Target, an acylphosphatase from a Candidatus Beckwithbacteria bacterium: MKKHLNITITGRVQGVGFRFFVKSLATKFNLSGFVKNQINGSVYLEIEGDTPNIEEFLVKIKQGPRNAKVQDFKIEEVKIKNFASFEILR

Starting minibinder, 88 residues: QSEEELFRELREFAIRQLEELAEQGKISEELKNMVIRDLREGDVEDPEDIADLLYYYYNYVVEMKNELEEKTLKSLIDKVKEFLKENQ

Structure prediction before any mutation:
């Protein structure tokens, strides 16, 4: 069953490779959606795909890349939007 | 237009540095090719993306425990950050 999650990540999460880390994992787990840096210093992403793949993705993203310090991790499930690919947005 | 020009200059600088570092044997051809591919074809559109991509690959080589590549990429990241600081 497919899910769509909106995720906001706060902490020292910009300028540390986080967006490319997210894209790499989304590709690995066959997930679609996007990730972007927000003006307030957070990283925002939406992901869409099979529930087991999303669960594996979340384990890795909560750890973050080596140089990141994830402080907070907020998740909201919403309806499917049918993204075609995974993109880094601006 | 200065942000777009800064991006193009920084990307070209990073590409030339990566090519030179590979010729010097400080990074593998494989690593060089992966980073340059992402610089040209990835979702890299502004100067901040360039630094962020290099940090991603720095983390990759740290996980592979390649001390020479780690030191080399850290030095490149520092040069990229210095370039950005000078043009802000």
């Amino acid at each position: 069953m497919k899910k769509h999650l909106n995720i906001t990540i706060t902490g020292r999460v910009q300028g540390v490779g986080f967006r490319f880390f997210v894209k790499s994992l989304a590709t690995k787990f066959n997930l679609s959606g996007f990730v972007k840096n927000q003006i307030n210093g957070s990283v925002y992403l939406e992901i869409e795909g099979d529930t087991p793949n999303i669960e594996e993705f979340l384990v890795k993203i909560k750890q973050g890349p080596r140089n990141a310090k994830v402080q907070d991790f907020k998740i909201e499930e919403v309806k499917i939007k049918n993204f075609a690919s995974f993109e880094i947005l601006r | 237009q200065s942000e777009e020009e800064l991006f193009r200059e920084l990307r070209e600088f990073a590409i030339r540095q990566l090519e030179e570092l590979a010729e010097q044997g400080k990074i593998s051809e494989e690593l060089k090719n992966m980073v340059i591919r992402d610089l040209r074809e990835g979702d890299v559109e502004d100067p901040e993306d360039i630094a962020d991509l290099l940090y991603y690959y720095y983390n990759y080589v740290v996980e592979m425990k390649n001390e020479l590549e780690e030191k080399t990429l850290k030095s490149l990241i520092d040069k990229v950050k210095e370039f950005l600081k000078e043009n802000q």

The target site comprises a loop (Gly15 to Gly17), the adjoining helix (Phe18 to Ser24), another loop (Arg66, Asn67) and the chain's end (Ile88, Arg90). All structures and binding effects here are calculated, and only experiments could confirm them.

Substitutions are always in the binder, and three-letter names denote target residues unless marked otherwise. Each design modifies the running best, initially the starting sequence.

Problem: What does aspartate 52 to arginine do in helix 3?

Solution: It is predicted to destabilize the complex. The aspartate pairs with Arg19 and hydrogen-bonds to the Val16 and Gly17 backbone. Arginine, which leaves no reliable pose, probably repels Arg19 and cannot accept those bonds.

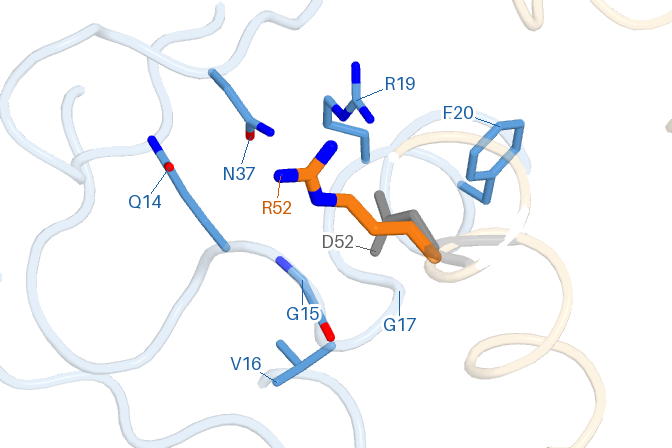
Aspartate 52 to arginine near Gly17 and Arg19, with old side chains gray, new ones orange and target residues blue. In every panel, a dashed line is a polar contact in that particular model; a bond that most other predictions lack is treated as absent in the text.

Problem: How do aspartate 49 to lysine, tyrosine 56 to phenylalanine and asparagine 59 to glutamate fare in helix 3?

Solution: The design is less likely to bind, by the model. Its placement is uncertain, but lysine plausibly repels Arg19 and Arg90, the aspartate's salt-bridge partners.

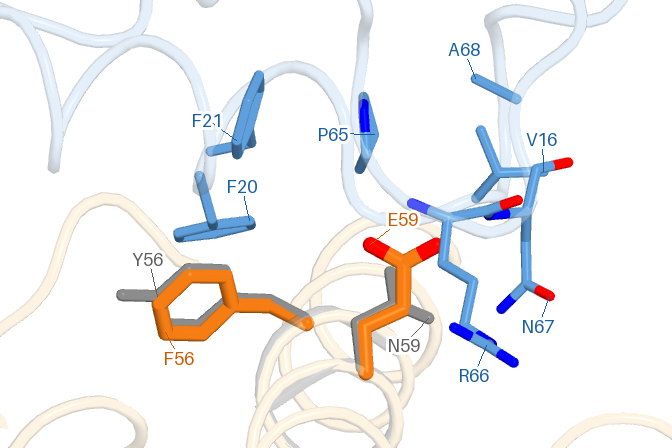
Tyrosine 56 to phenylalanine and asparagine 59 to glutamate, near Phe20 and Arg66.

Problem: What about isoleucine 50 to valine with tyrosine 56 to lysine, in the same helix?

Solution: They are expected to hurt. Position 50 has no lasting target contact, whereas the tyrosine rests against Phe20, Phe21 and Ser24. A charge probably suits that largely aromatic patch poorly.

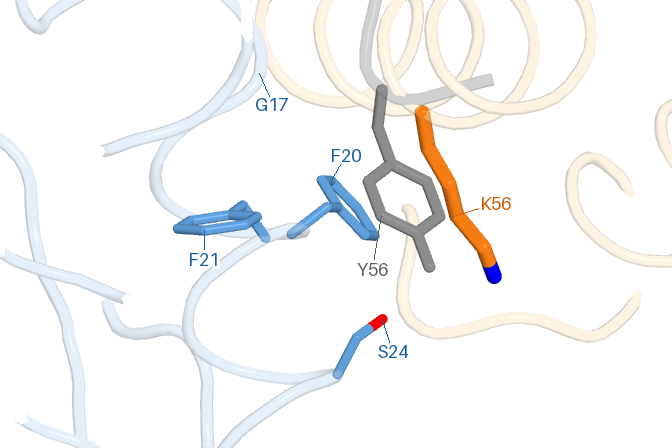
Tyrosine 56 to lysine, beside Phe20 and Phe21.

Problem: Suppose helix 3 takes glutamate 48 to proline and aspartate 52 to asparagine?

Solution: Predicted stability falls. Asparagine lacks the charge that pairs with Arg19, while proline, though replacing a noncontacting residue, could disturb the helix.

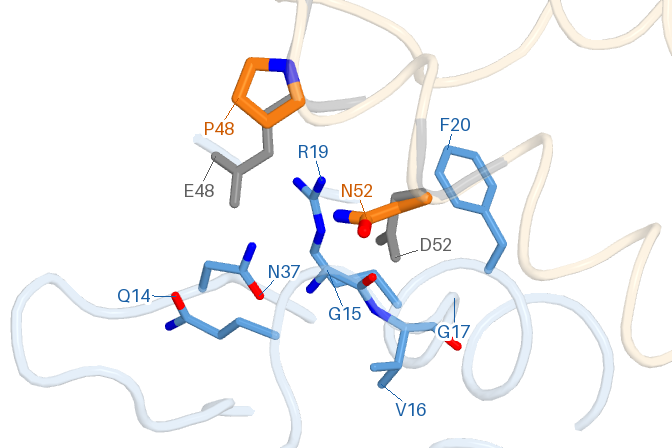
Glutamate 48 to proline and aspartate 52 to asparagine, with Gly17 and Arg19.

Problem: What follows from glutamate 45 to leucine in the loop before helix 3, plus leucine 53 to tyrosine and valine 62 to isoleucine within that helix?

Solution: Binding becomes less likely, by the model. The original residues touch Arg90, Phe20 and Arg66, respectively. Without a trustworthy new pose, the cause stays unclear.

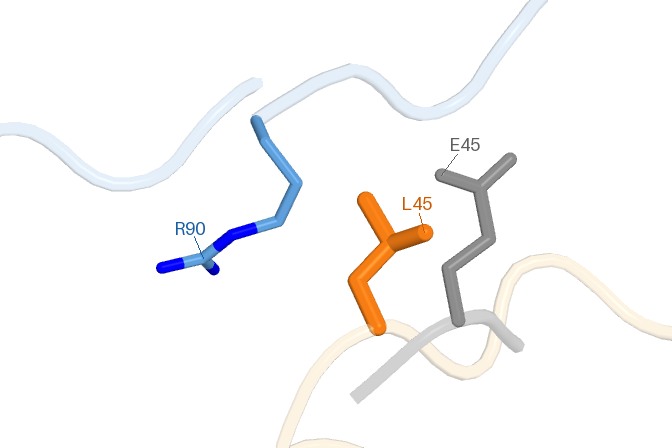
Glutamate 45 to leucine, beside Arg90.

Problem: How do aspartate 43 to methionine, glutamate 48 to leucine and tyrosine 55 to lysine compare?

Solution: They are predicted to destabilize the complex. Methionine cannot keep the loop aspartate's salt bridge to Lys23, and lysine removes a helix 3 ring lying against Val16 and Asn67. Either loss could matter.

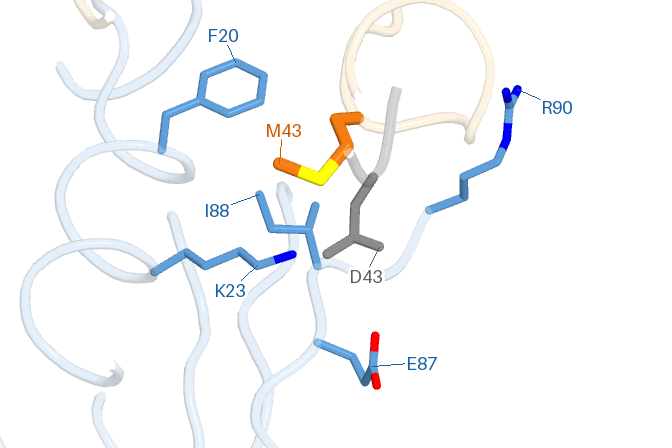
Aspartate 43 to methionine, near Lys23 and Ile88.

Problem: What comes of aspartate 46 to arginine, aspartate 49 to glutamate and leucine 53 to phenylalanine?

Solution: Expected binding is about unchanged, so the running best stays. Loop position 46 gives up its salt bridge but still touches Arg90. Glutamate keeps both arginine partners, and phenylalanine still meets Phe20.

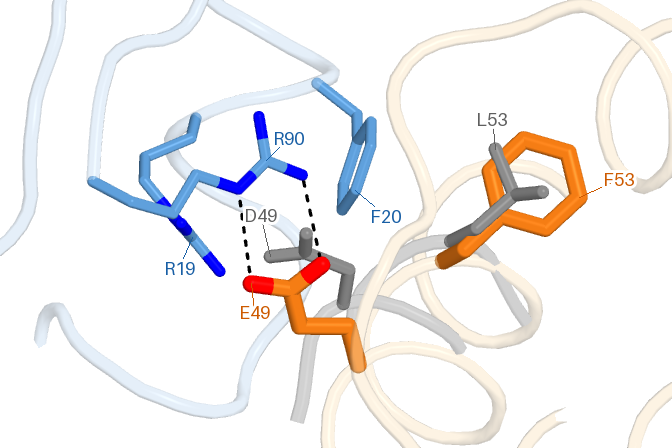
Aspartate 49 to glutamate and leucine 53 to phenylalanine, with Arg19, Phe20 and Arg90.

Problem: What does tyrosine 58 to glutamine do in helix 3?

Solution: It is predicted to stabilize the complex and joins the running best. Tyrosine only grazes Asn67, whereas glutamine hydrogen-bonds to it, as two amides readily can. Binder Asp52 and Asn59 also gain bonds to the backbone of Gly15 and Arg66, respectively, suggesting a snugger fit.

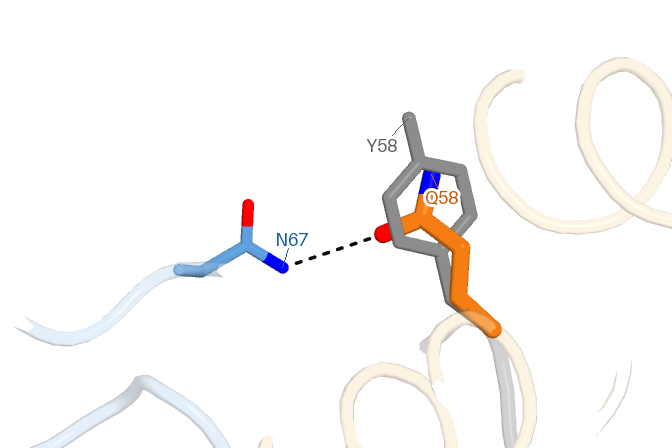
Tyrosine 58 to glutamine, beside Asn67.

Problem: And valine 44 to aspartate, tyrosine 55 to aspartate and tyrosine 56 to leucine?

Solution: These are expected to hurt badly. The loop valine and both tyrosines cover Val16, Phe20 and Phe21 between them. Adding two charges and removing two rings probably spoils that nonpolar packing.

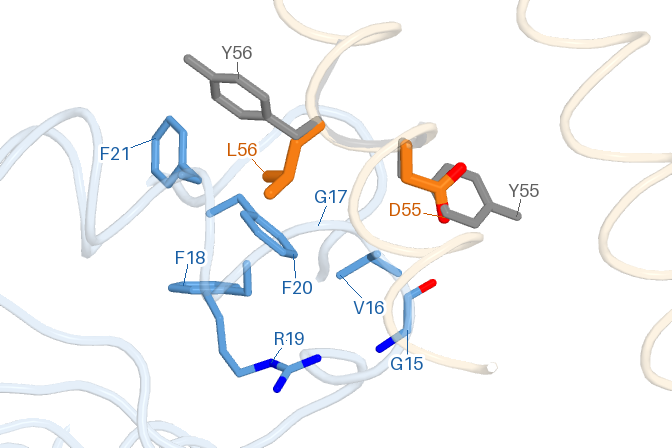
Tyrosine 55 to aspartate and tyrosine 56 to leucine, near Val16, Phe20 and Phe21.

Problem: How does aspartate 46 to asparagine fare with leucine 53 to tryptophan?

Solution: The design is far less likely to bind, by the model. Position 46 now hardly reaches Arg90, so suspicion falls on tryptophan crowding Phe20, though no dependable pose confirms it.

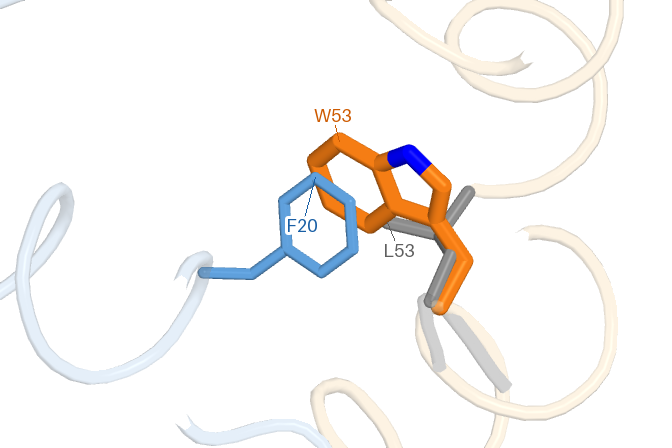
Leucine 53 to tryptophan, beside Phe20.

Problem: What does aspartate 49 to glutamate do alone?

Solution: It is expected to hurt. Both salt bridges, to Arg19 and Arg90, survive, so the contacts do not explain the loss. Perhaps the longer side chain is costlier to hold in place.

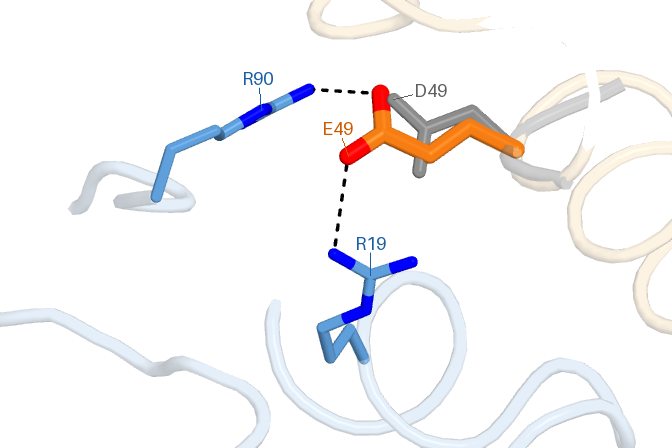
Aspartate 49 to glutamate, with Arg19 and Arg90.

Problem: What happens with aspartate 52 to asparagine and tyrosine 55 to asparagine?

Solution: The complex is predicted to be strongly destabilized. Both original residues engage the Gly15 to Gly17 loop. Losing the charge facing Arg19 and the ring against Val16 plausibly loosens that grip.

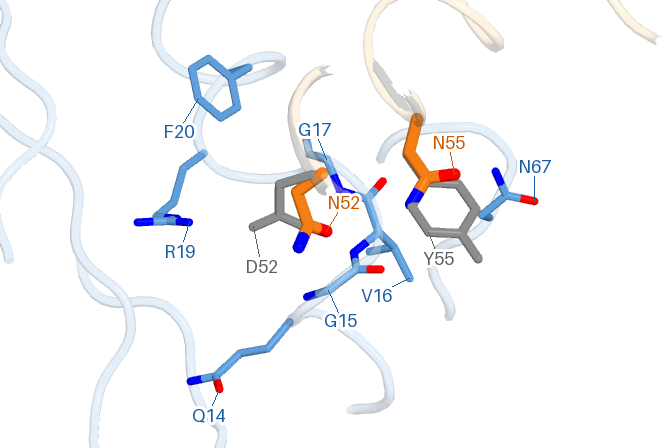
Aspartate 52 and tyrosine 55 to asparagine, near Val16 and Arg19.

Problem: How about glutamate 45 to valine, aspartate 46 to isoleucine and leucine 53 to valine?

Solution: Binding is much less likely, by the model. Position 45 can no longer form its current salt bridge with Arg90, and the shorter residue at 53 may fall short of Phe20.

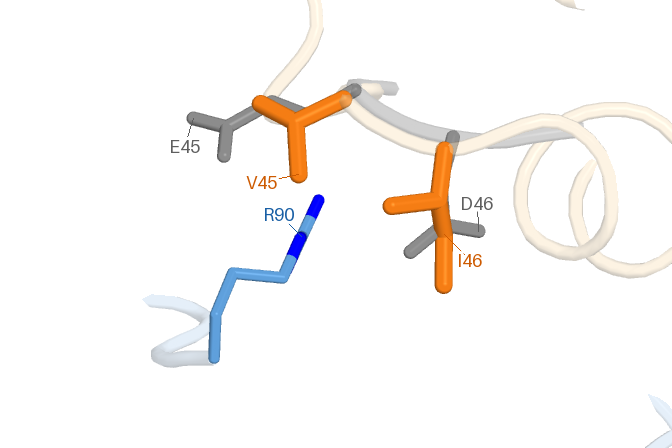
Glutamate 45 to valine and aspartate 46 to isoleucine, near Arg90.

Problem: What results from glutamate 45 to glutamine with asparagine 59 to glycine?

Solution: The pair is expected to help and is carried forward. Glutamine trades the Arg90 salt bridge for a hydrogen bond. Glycine loses the bond to Arg66's backbone, and binder Asp52 loses its bond to Gly15. These contacts offer no clear reason for the gain.

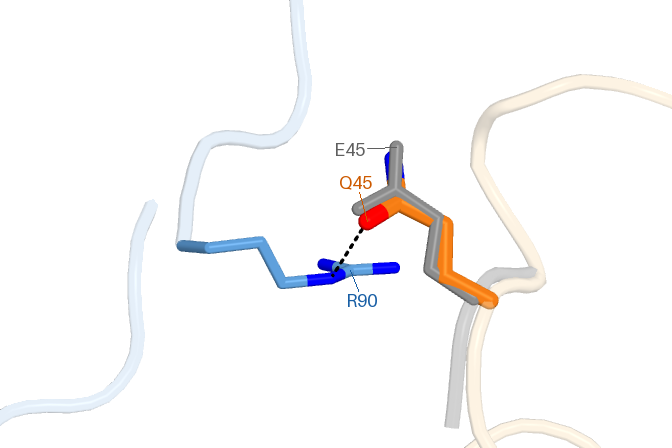
Glutamate 45 to glutamine, beside Arg90.

Problem: What do glutamate 3 to proline, glutamate 30 to arginine and alanine 51 to isoleucine do, in helices 1, 2 and 3 respectively?

Solution: They are predicted to stabilize the complex, and all enter the running best. None steadily touches the target, before or after, although binder Asp43 now meets Phe20. The effect may work through the binder's own fold.

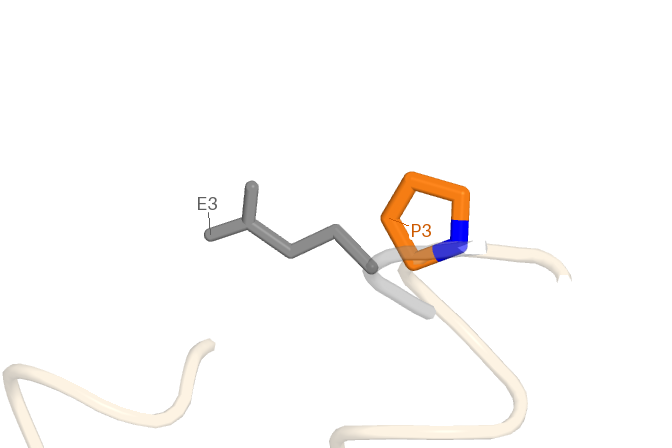
Glutamate 3 to proline, with no target residue nearby.

Problem: How does tyrosine 56 to phenylalanine fare with valine 62 to alanine?

Solution: The design is more likely to bind, by the model, and becomes the running best. Phenylalanine loses the hydrogen bond to Ser24 but still lies against it, Phe20 and Phe21, while alanine still touches Arg66. The hydroxyl seems dispensable, so the earlier setback involving this phenylalanine probably came from its companions.

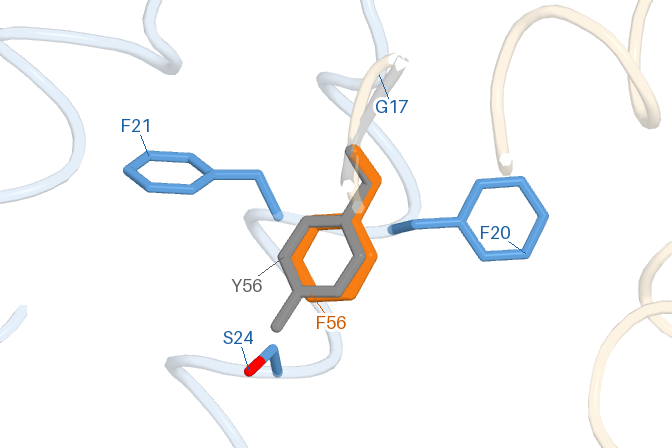
Tyrosine 56 to phenylalanine, with Phe20, Phe21 and Ser24.

Problem: What about aspartate 49 to proline and tyrosine 55 to serine?

Solution: They are expected to hurt severely. Proline cannot bridge Arg19 and Arg90 and may distort helix 3, while serine is probably too small to cover Val16.

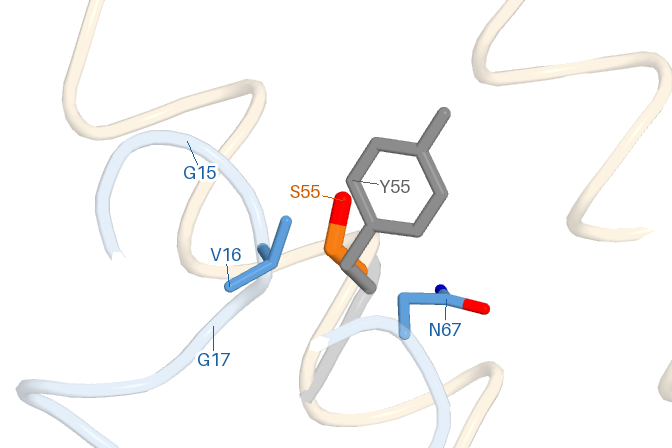
Tyrosine 55 to serine, near Val16 and Asn67.

Problem: What follows from aspartate 52 to tryptophan with glutamate 70 to aspartate, in helix 4?

Solution: Predicted stability drops sharply. Tryptophan is uncharged and probably too bulky for the niche beside Gly17 and Arg19. Shortening residue 70 may also strain the salt bridge it now makes with Arg66.

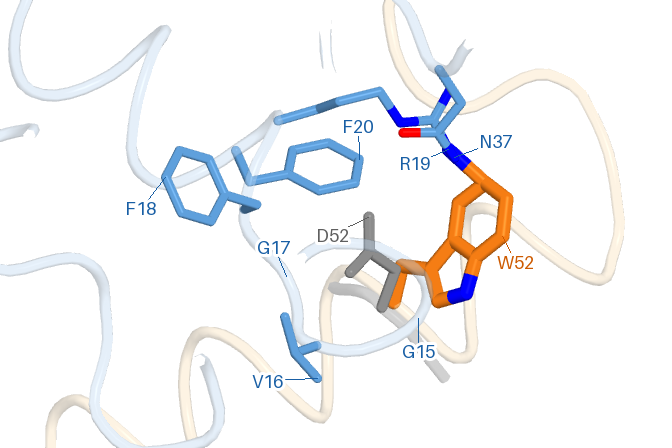
Aspartate 52 to tryptophan, near Gly17 and Arg19.

Problem: How do tyrosine 55 to histidine, tyrosine 60 to glutamate and phenylalanine 83 to tyrosine compare?

Solution: Expected binding hardly changes, and the running best stands. Histidine keeps the Val16 contact but loses Asn67, suggesting that a smaller ring can serve. Positions 60 and 83, in helices 3 and 4, stay off the interface.

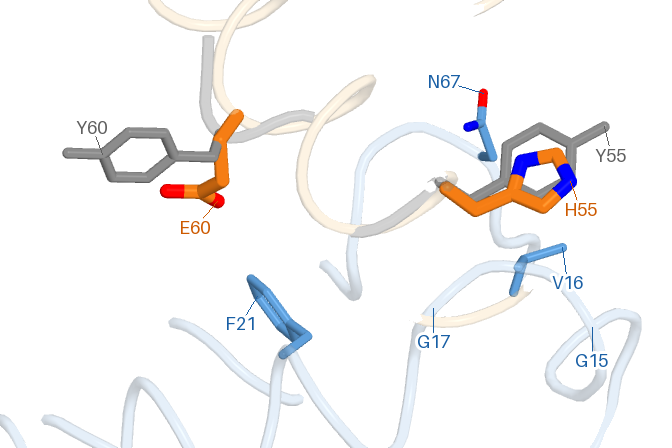
Tyrosine 55 to histidine and tyrosine 60 to glutamate, with Val16 and Asn67.

The overall best carries binder Pro3, Arg30, Gln45, Ile51, Phe56, Gln58, Gly59 and Ala62. It has a confidently modelled interface and is predicted to be far more likely to bind than the start.

Its sequence: QSPEELFRELREFAIRQLEELAEQGKISERLKNMVIRDLREGDVQDPEDIIDLLYFYQGYVAEMKNELEEKTLKSLIDKVKEFLKENQ

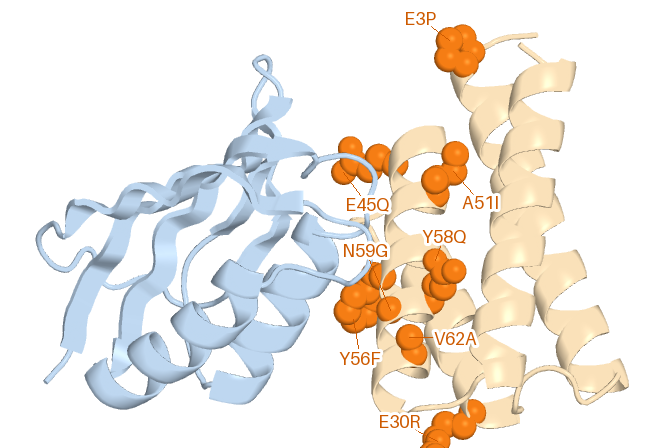
The final complex, target pale blue and binder pale orange, with substituted side chains as orange spheres.

The predictions favor short acidic side chains facing this target's positive charges: binder Asp52 at Arg19 and the neighboring loop backbone, and binder Asp49 between Arg19 and Arg90. Binder Asp43 and Glu70 add salt bridges to Lys23 and Arg66, though neither is tested alone.

Around Val16, Phe20 and Phe21, they favor a ring at binder position 55, phenylalanine or tyrosine at 56, and moderately sized nonpolar residues at 44 and 53. At the edges, glutamine suits position 58 opposite Asn67 and is accommodated at 45 opposite Arg90.

They disfavor reversing the charge at 52 or lengthening the acid at 49. On the weaker evidence of combined substitutions, they also disfavor removing either charge, placing charges against the nonpolar patch, shrinking 55 to a small polar residue, and putting tryptophan at 52 or 53.